# Minibinder design against a cyanobacterial complementary adaptation response regulator homolog

Target, the complementary adaptation response regulator homolog from Cyanobacteriota (possibly one domain of it): MEKQSCNPADLMDQATETRQPNACGHETRPRTILIIDDEEAIQMVIRFGLQMTASWTVLTADSGLTGVQIAQAEQPDAILLDYMMPKMDGMATLKALQSCSETNRIPVIFLTAKVQSLEEQLQTLGISGVITKPFNALDLSKQIAKILEWIE

Starting binder: SLSEEEEERLYHRWLRYLEKYKRDLREARRAYRDAIRRGASDEEVRLARKRVRALESAIQSAKNMIEYYREKKRRREQQ

A model of the two together, with the target as the first chain:
Amino acid sequence: MEKQSCNPADLMDQATETRQPNACGHETRPRTILIIDDEEAIQMVIRFGLQMTASWTVLTADSGLTGVQIAQAEQPDAILLDYMMPKMDGMATLKALQSCSETNRIPVIFLTAKVQSLEEQLQTLGISGVITKPFNALDLSKQIAKILEWIE
Amino acid sequence: SLSEEEEERLYHRWLRYLEKYKRDLREARRAYRDAIRRGASDEEVRLARKRVRALESAIQSAKNMIEYYREKKRRREQQ
Repeated sequence: MEKQSCNPADLMDQATETRQPNACGHETRPRTILIIDDEEAIQMVIRFGLQMTASWTVLTADSGLTGVQIAQAEQPDAILLDYMMPKMDGMATLKALQSCSETNRIPVIFLTAKVQSLEEQLQTLGISGVITKPFNALDLSKQIAKILEWIE
Repeated sequence: SLSEEEEERLYHRWLRYLEKYKRDLREARRAYRDAIRRGASDEEVRLARKRVRALESAIQSAKNMIEYYREKKRRREQQ
């Protein structure tokens, strides 16, 4: 005779707060951010900065190709994408994300030292925004939330 | 949020990261200068410079996170 496991819900009932709706009903939820950047040092400071300030989950990819694969598999809430990377640069990675129906709705923010021309082209490129390197990792969650209009 | 003990472990980890990134930056600056001296391709020079800039940014972020922890600890000790 098979018992139903009564509950993953019992573990979830450990007073995990139900999220409230956002601006119209005050809902917040944890976010998953994918960082696509070939520099491990940048990945690391972003991971811990977002963990410290927002408790978001951070996924990392060290190349455009790996980044597209992870975006397809994990469906992050947003992607921070480095503009200059070896082999498959940020623009090529953006085009790959946009050409796939599984990933073309995920908002993309460039993280780059080359800001000015990209900011003028946001709508043409189909990106949500640009964040400048160098950045303060402690401000990054607020910058992302502001660009994406998330309630934090 | 993190417990006090988790924050202290992270703080000490960031002290080590800061020193590691400073060493890496010296090496990256040498590699950038050597690429220029060798007449390396434009792409190799750009990527070498990108690595220098990435490490400079990471060092600044590590310093900011270290100071964030120190300020937070000071506020707790004022209780």

Nothing was measured in the laboratory; all structures and effects on binding are computed predictions.

## Helix 1 and the middle of helix 2

The first mutant changed binder leucine 10 to tyrosine and alanine 54 to valine, and the modelled interface deteriorated sharply. Leu10, in helix 1, had rested on target Phe48, and Ala54, in helix 2, against target Glu39 and Ile42. The mutant could not be placed reliably. Either larger side chain may have crowded its site.

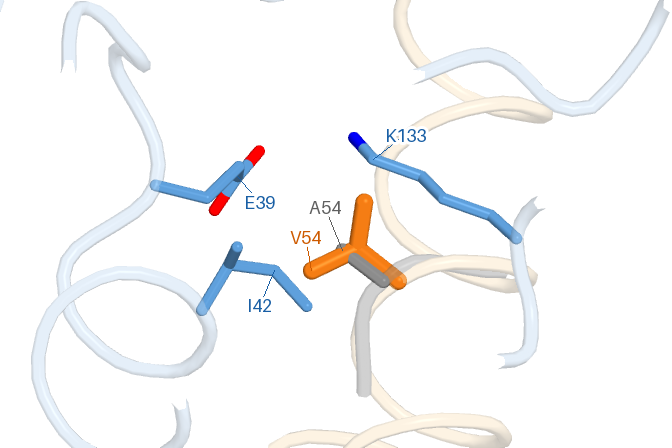
Binder alanine 54 to valine near target Glu39 and Ile42, with the old side chain gray, the new one orange and target residues blue. Each close-up shows one of several predicted models, with close polar atoms joined by dashes; the text follows the consensus of the predictions, so the two can differ.

Changing lysine 50 to tyrosine was predicted to be strongly deleterious. Lys50 had formed salt bridges with target Asp37, Asp38 and Asp82, and had both leaned on target Met84 and hydrogen-bonded to its backbone. With tyrosine, no dependable binding mode emerged. A rigid, uncharged ring probably suited this highly charged pocket poorly.

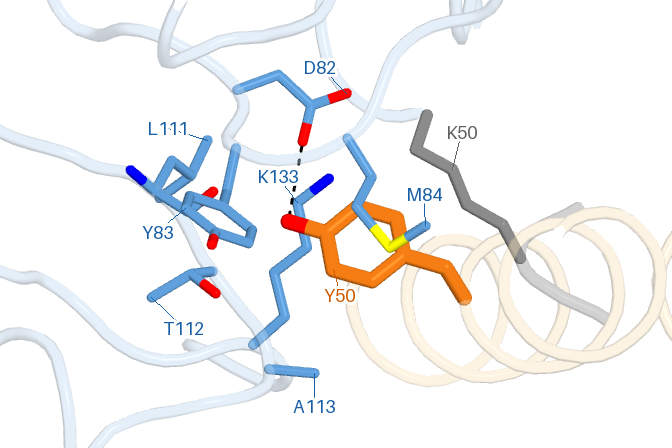
Binder lysine 50 to tyrosine, with target Asp82, Met84 and Lys133.

Alanine 58 to phenylalanine, together with asparagine 64 to glutamate, was expected to hurt badly. Ala58 had sat against target Ala41, while Asn64 only grazed target Asn136 and Leu138. The mutant's position was uncertain. A ring may not have fitted where two methyl groups had met, although the new charge could also have mattered.

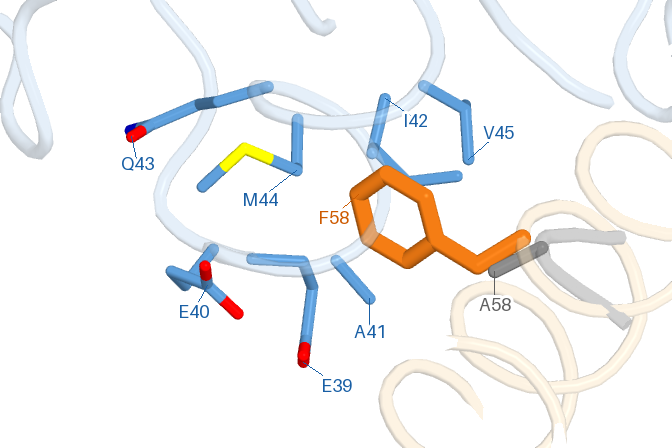
Binder alanine 58 to phenylalanine, overlaid on the earlier pose, with target Ala41, Ile42 and Val45.

The combination of leucine 10 to aspartate, arginine 13 to valine and leucine 47 to alanine was predicted to be neutral. Position 10 lost its hold on target Phe48, and position 47 its hold on target Met84 and Pro86. Val13 skimmed Phe48 as arginine had, and binder Tyr69 reached target Met52. Neither leucine seemed essential, and the starting binder was kept.

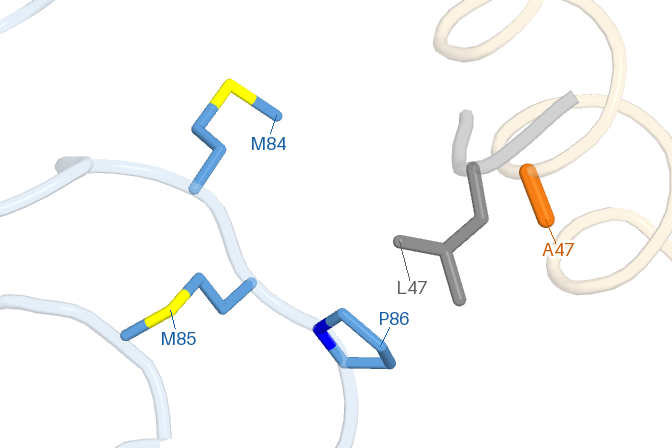
Binder leucine 47 to alanine, with target Met84, Met85 and Pro86.

With serine 61 to alanine, the modelled interface was about as good as before. Both small side chains lay against target Val45, so the hydroxyl apparently added little at this stage. The replacement was not retained.

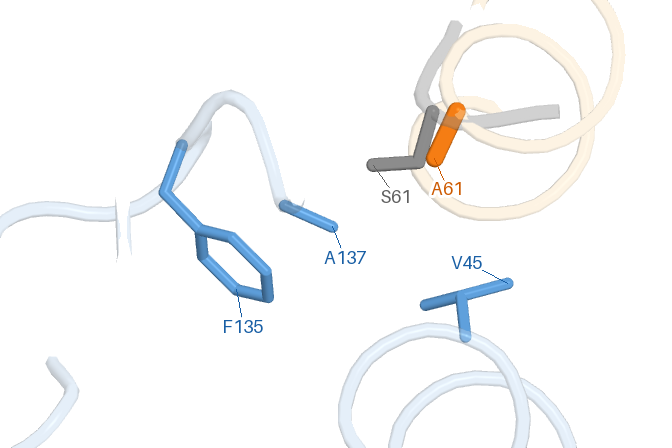
Binder serine 61 to alanine, with target Val45, Phe135 and Ala137.

The next mutant combined tryptophan 14 to leucine, tyrosine 21 to lysine and alanine 58 to tryptophan, and was predicted to be deleterious. Leu14 kept target Met44 and Phe48 but lost Val45, Lys21 largely let go of target Ala41, and Trp58 covered Ala41 and Val45. The binder shifted, gaining contacts near its N-terminus while Lys50 lost its salt bridges to target Asp38 and Asp82. Redistributing bulk may have tilted it away from the acidic pocket.

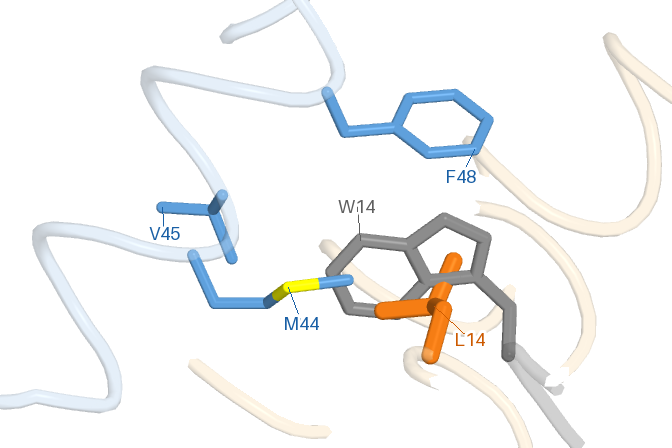
Binder tryptophan 14 to leucine, with target Met44, Val45 and Phe48.

## Around target Glu39

The modelled interface deteriorated greatly with arginine 13 to alanine, leucine 47 to isoleucine and arginine 51 to methionine. Arg51 had lain along target Glu39 and formed a salt bridge with it, which methionine cannot do. No reliable complex was obtained. Since positions 13 and 47 had already tolerated change, the lost charge pair was the likeliest cause.

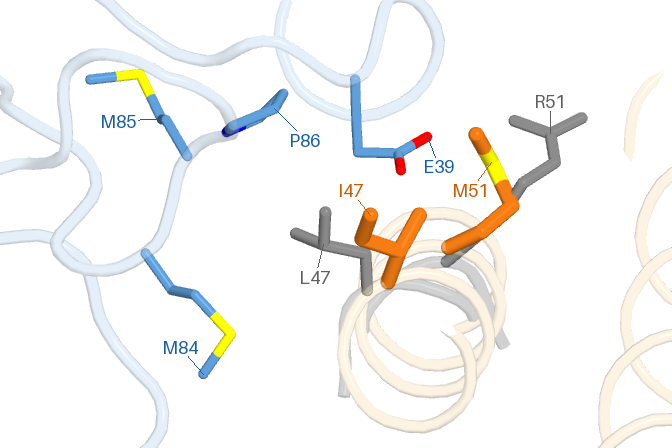
Binder arginine 51 to methionine and leucine 47 to isoleucine, overlaid on the earlier pose, with target Glu39, Met84 and Pro86.

On its own, arginine 51 to glutamine was expected to hurt severely. The binder again had no well-defined placement. Glutamine can hydrogen-bond but is shorter and uncharged, which suggested that target Glu39 needed arginine's charge, its reach or both.

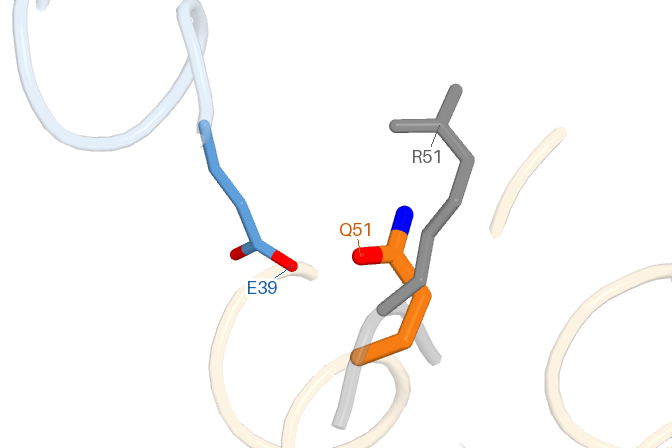
Binder arginine 51 to glutamine, with target Glu39.

Pairing leucine 10 to glutamine with arginine 51 to methionine was predicted to be highly deleterious. Leu10's contact with target Phe48 had seemed dispensable, so the uncertain docking more probably reflected the missing salt bridge to target Glu39. The starting binder remained the best design so far.

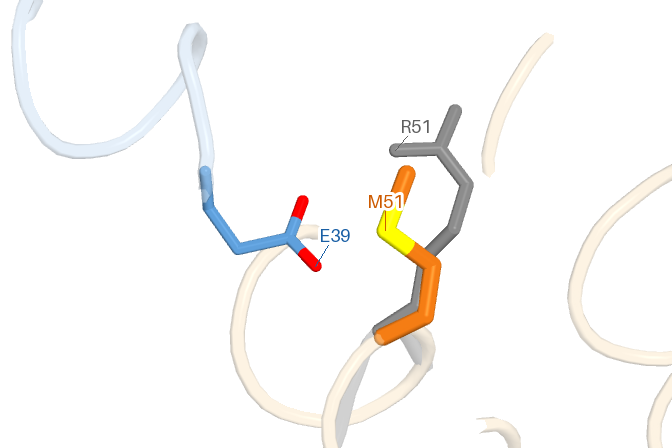
Binder arginine 51 to methionine, overlaid on the earlier pose, with target Glu39.

## The target's Pro134 loop and Val45 helix

With glutamine 60 to isoleucine, the modelled interface improved. Gln60 had made no lasting contact, whereas Ile60 settled against target Pro134 and Asn136. Nearby, binder Ser57 and Ser61 gained hydrogen bonds to the backbones of target Phe135 and Ala137, though Ala58 lost touch with target Ala41. A nonpolar side chain on the proline ring probably seated helix 2 more closely along this loop. This became the best design so far.

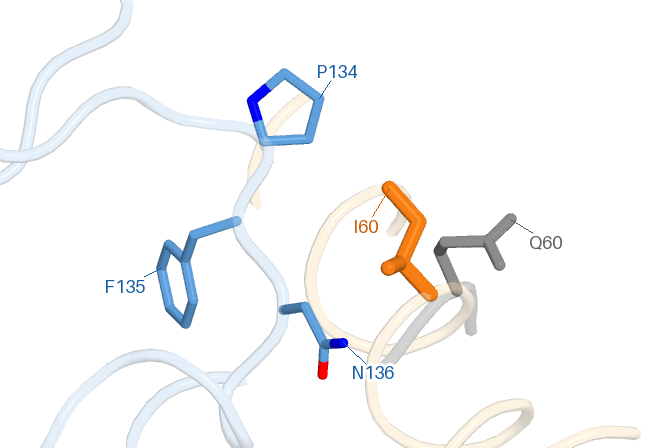
Binder glutamine 60 to isoleucine, with target Pro134, Phe135 and Asn136.

Adding glutamate 43 to arginine and methionine 65 to phenylalanine was predicted to be beneficial. Glu43 had only brushed target Lys87, while Arg43 hydrogen-bonded to the backbone of target Met85. Like methionine, Phe65 contacted target Val45, Phe48 and Leu138, but it traded Met52 for Gly49 and Ala137. Binder Tyr69 also met Phe48. The ring plausibly filled the hollow above the glycine, though either replacement could account for the gain. Both were carried forward.

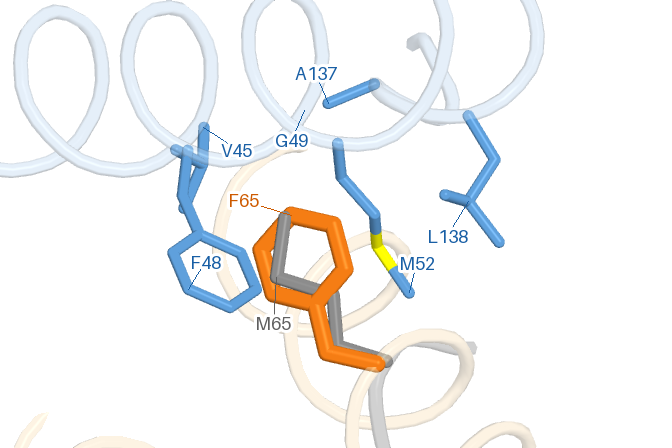
Binder methionine 65 to phenylalanine, with target Val45, Phe48, Gly49, Met52, Ala137 and Leu138.

Tyrosine 21 to tryptophan was expected to hurt. The larger ring in helix 1 extended the contact from target Ala41 to Met44 and Val45. However, binder Trp14 lost Met44, and Arg43 lost its hydrogen bond to target Met85. In this setting, the new contacts may have come at the expense of existing ones.

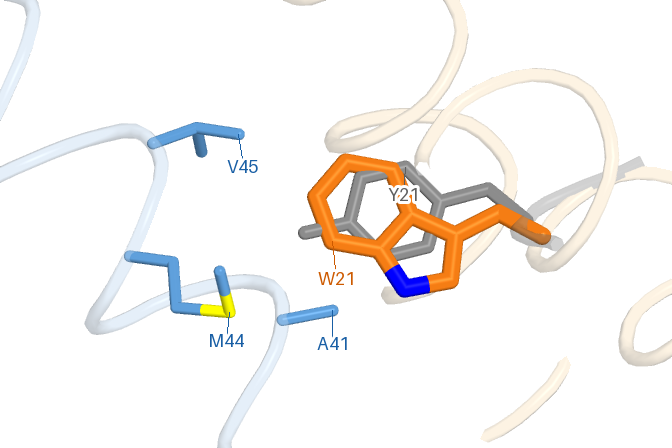
Binder tyrosine 21 to tryptophan, with target Ala41, Met44 and Val45.

A mutant carrying tyrosine 21 to proline, serine 57 to valine and alanine 58 to lysine was predicted to be very deleterious. Pro21 lost target Ala41, and proline tends to disrupt helices. Val57 stayed on target Pro134 and Phe135 and added Ile42, but had no hydroxyl for the backbone hydrogen bond. Lys58 stretched across target Ala41 and Val45. Despite gains elsewhere, binder Trp14, Ile60 and Ser61 each lost contact with part of the target, and no single cause could be isolated.

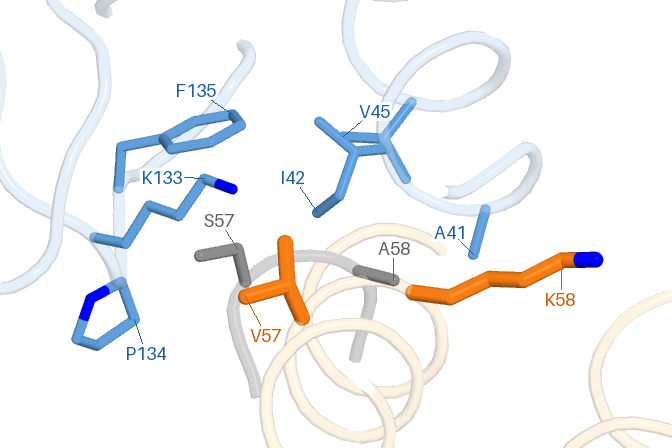
Binder serine 57 to valine and alanine 58 to lysine, with target Ala41, Ile42, Val45, Pro134 and Phe135.

## The edges of the interface

Arginine 46 to asparagine, leucine 47 to arginine and glutamate 56 to leucine together left the modelled interface roughly level. Asn46 still lay on target Met84, Arg47 kept only a light touch on the Met84 to Pro86 loop, and Leu56 was as marginal to target Pro134 as glutamate had been. Binder Arg43 lost its hydrogen bond, suggesting that this bond was not critical. None of the replacements was kept.

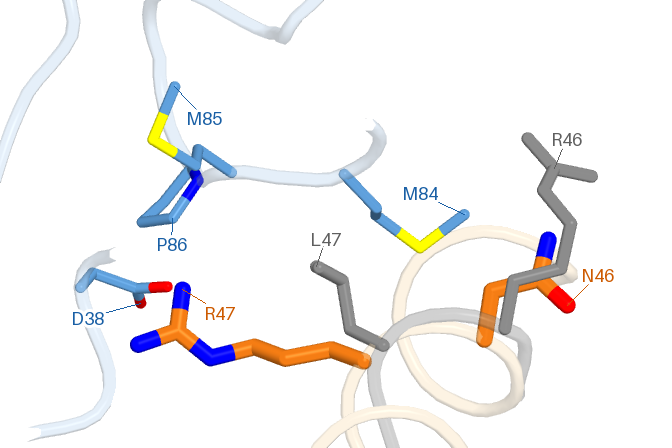
Binder leucine 47 to arginine and arginine 46 to asparagine, with target Asp38, Met84, Met85 and Pro86.

The modelled interface deteriorated with phenylalanine 65 to tyrosine and tyrosine 69 to leucine. Tyr65 hydrogen-bonded to the backbones of target Val45 and Gly49 but lost Ala137, and Leu69 no longer reached target Phe48. Binder Asn64 gained a hydrogen bond to target Asn136. The new bonds may not have repaid the cost of burying a hydroxyl, or losing the ring at position 69 may have outweighed them.

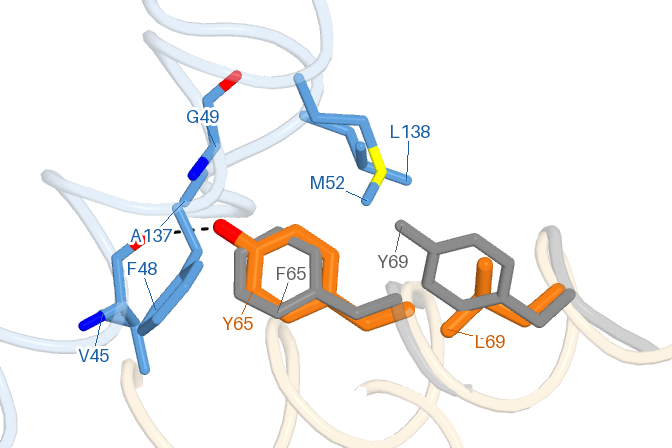
Binder phenylalanine 65 to tyrosine and tyrosine 69 to leucine, with the old binder overlaid on the new pose, beside target Val45, Phe48, Gly49 and Ala137.

Combining arginine 13 to phenylalanine, tyrosine 21 to tryptophan and asparagine 64 to glycine was expected to help. Arg13 had lacked a stable partner, but Phe13 lay against target Pro8 and Met44. Trp21 again spanned target Ala41, Met44 and Val45, this time with binder Trp14 keeping Met44. Gly64 gave up target Asn136 and most contact with Leu138. Because Trp21 alone had been unfavorable, the gain presumably depended on one or both accompanying replacements. This mutant became the best design so far.

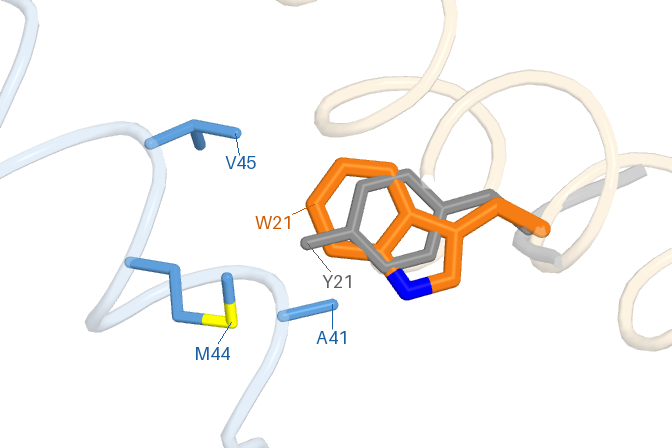
Binder tyrosine 21 to tryptophan, with the old binder overlaid on the new pose, beside target Ala41, Met44 and Val45.

## Around target Met84 and Met44

Phenylalanine 13 to tyrosine, leucine 47 to phenylalanine and isoleucine 59 to valine were jointly predicted to be neutral. Tyr13 lost target Pro8 and only skimmed Met44, Phe47 covered target Met84, Met85 and Pro86 as leucine had, and position 59 stayed out of the interface. Binder Trp14 lost target Val45, and Ala58 lost target Ala41. The contacts did not explain why these losses cost so little. The mutant was set aside.

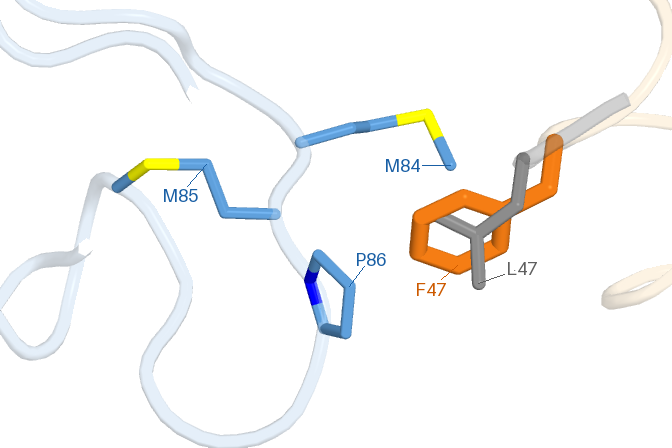
Binder leucine 47 to phenylalanine, with target Met84, Met85 and Pro86.

Changing lysine 50 to glutamate made little difference to the modelled interface. The salt bridges to the target's aspartates disappeared, and Glu50 sat near the like charge of Asp82. In exchange, it formed a salt bridge with target Lys133, contacted Ala113 and hydrogen-bonded to its backbone, while staying against Met84. The pocket apparently offered partners for either charge, which tyrosine could not have used in the same way. Lysine was retained.

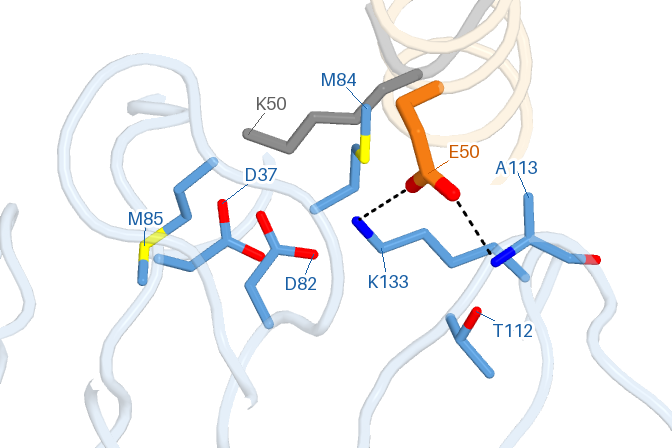
Binder lysine 50 to glutamate, with target Asp82, Met84, Ala113 and Lys133.

Arginine 49 to lysine was predicted to be neutral. Neither side chain held a lasting contact with the target, and the charge was unchanged. Binder Leu2 picked up target Leu11 to no evident benefit, and the best design so far stood.

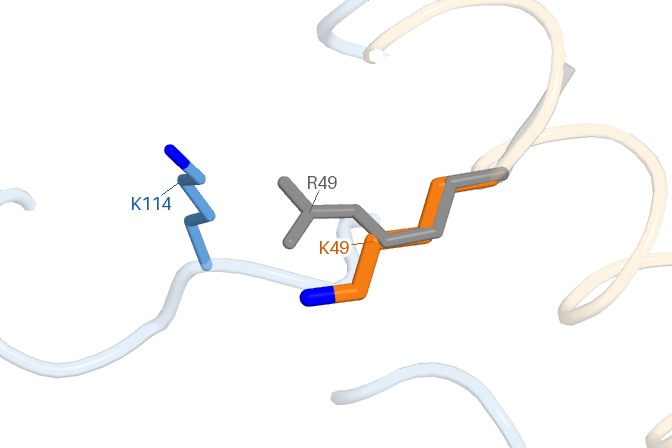
Binder arginine 49 to lysine, with target Lys114.

## The resulting design

The best design overall carried arginine 13 to phenylalanine, tyrosine 21 to tryptophan, glutamate 43 to arginine, glutamine 60 to isoleucine, asparagine 64 to glycine and methionine 65 to phenylalanine. Its interface was modelled with confidence and was predicted to be far better than the starting one.

Final binder: SLSEEEEERLYHFWLRYLEKWKRDLREARRAYRDAIRRGASDREVRLARKRVRALESAIISAKGFIEYYREKKRRREQQ

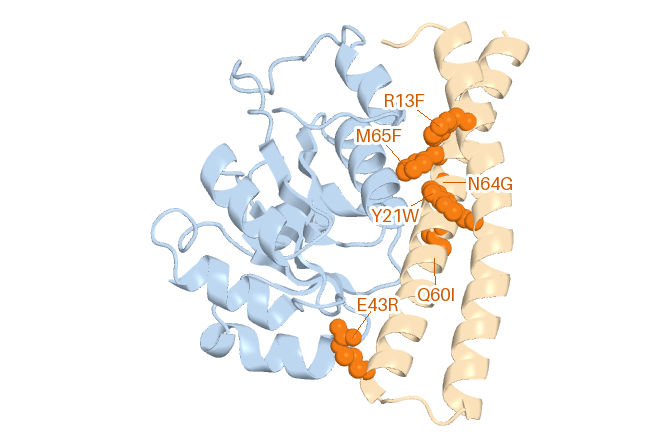
The whole final complex, with the target pale blue, the binder pale orange and side chains that differ from the start as orange spheres.

## What the target wants from a binder

At the target's charged end, the predictions favored arginine at binder position 51, opposite Glu39; every mutant lacking it fared far worse. Position 50 suited a flexible charged residue, either lysine facing the target's aspartates or, in the improved design, glutamate facing target Lys133.

Along the target's Pro134 to Ala137 stretch, the predictions favored isoleucine at binder position 60, with Ser57 and Ser61 hydrogen-bonding to the target's backbone. The hydrophobic face formed by target Met44, Val45 and Phe48 was covered by aromatic binder residues: Phe13, Trp14, Tyr17, Trp21, Phe65 and Tyr69. Trp21 was favored only in combination with Phe13 and Gly64. Binder positions 46, 47, 49, 56 and 59 appeared tolerant.

The predictions argued against uncharged residues at binder position 51 and tyrosine at 50. Larger side chains at 54 or 58, proline at 21 and tyrosine at 65 also seem best avoided, although each was tried only alongside other replacements.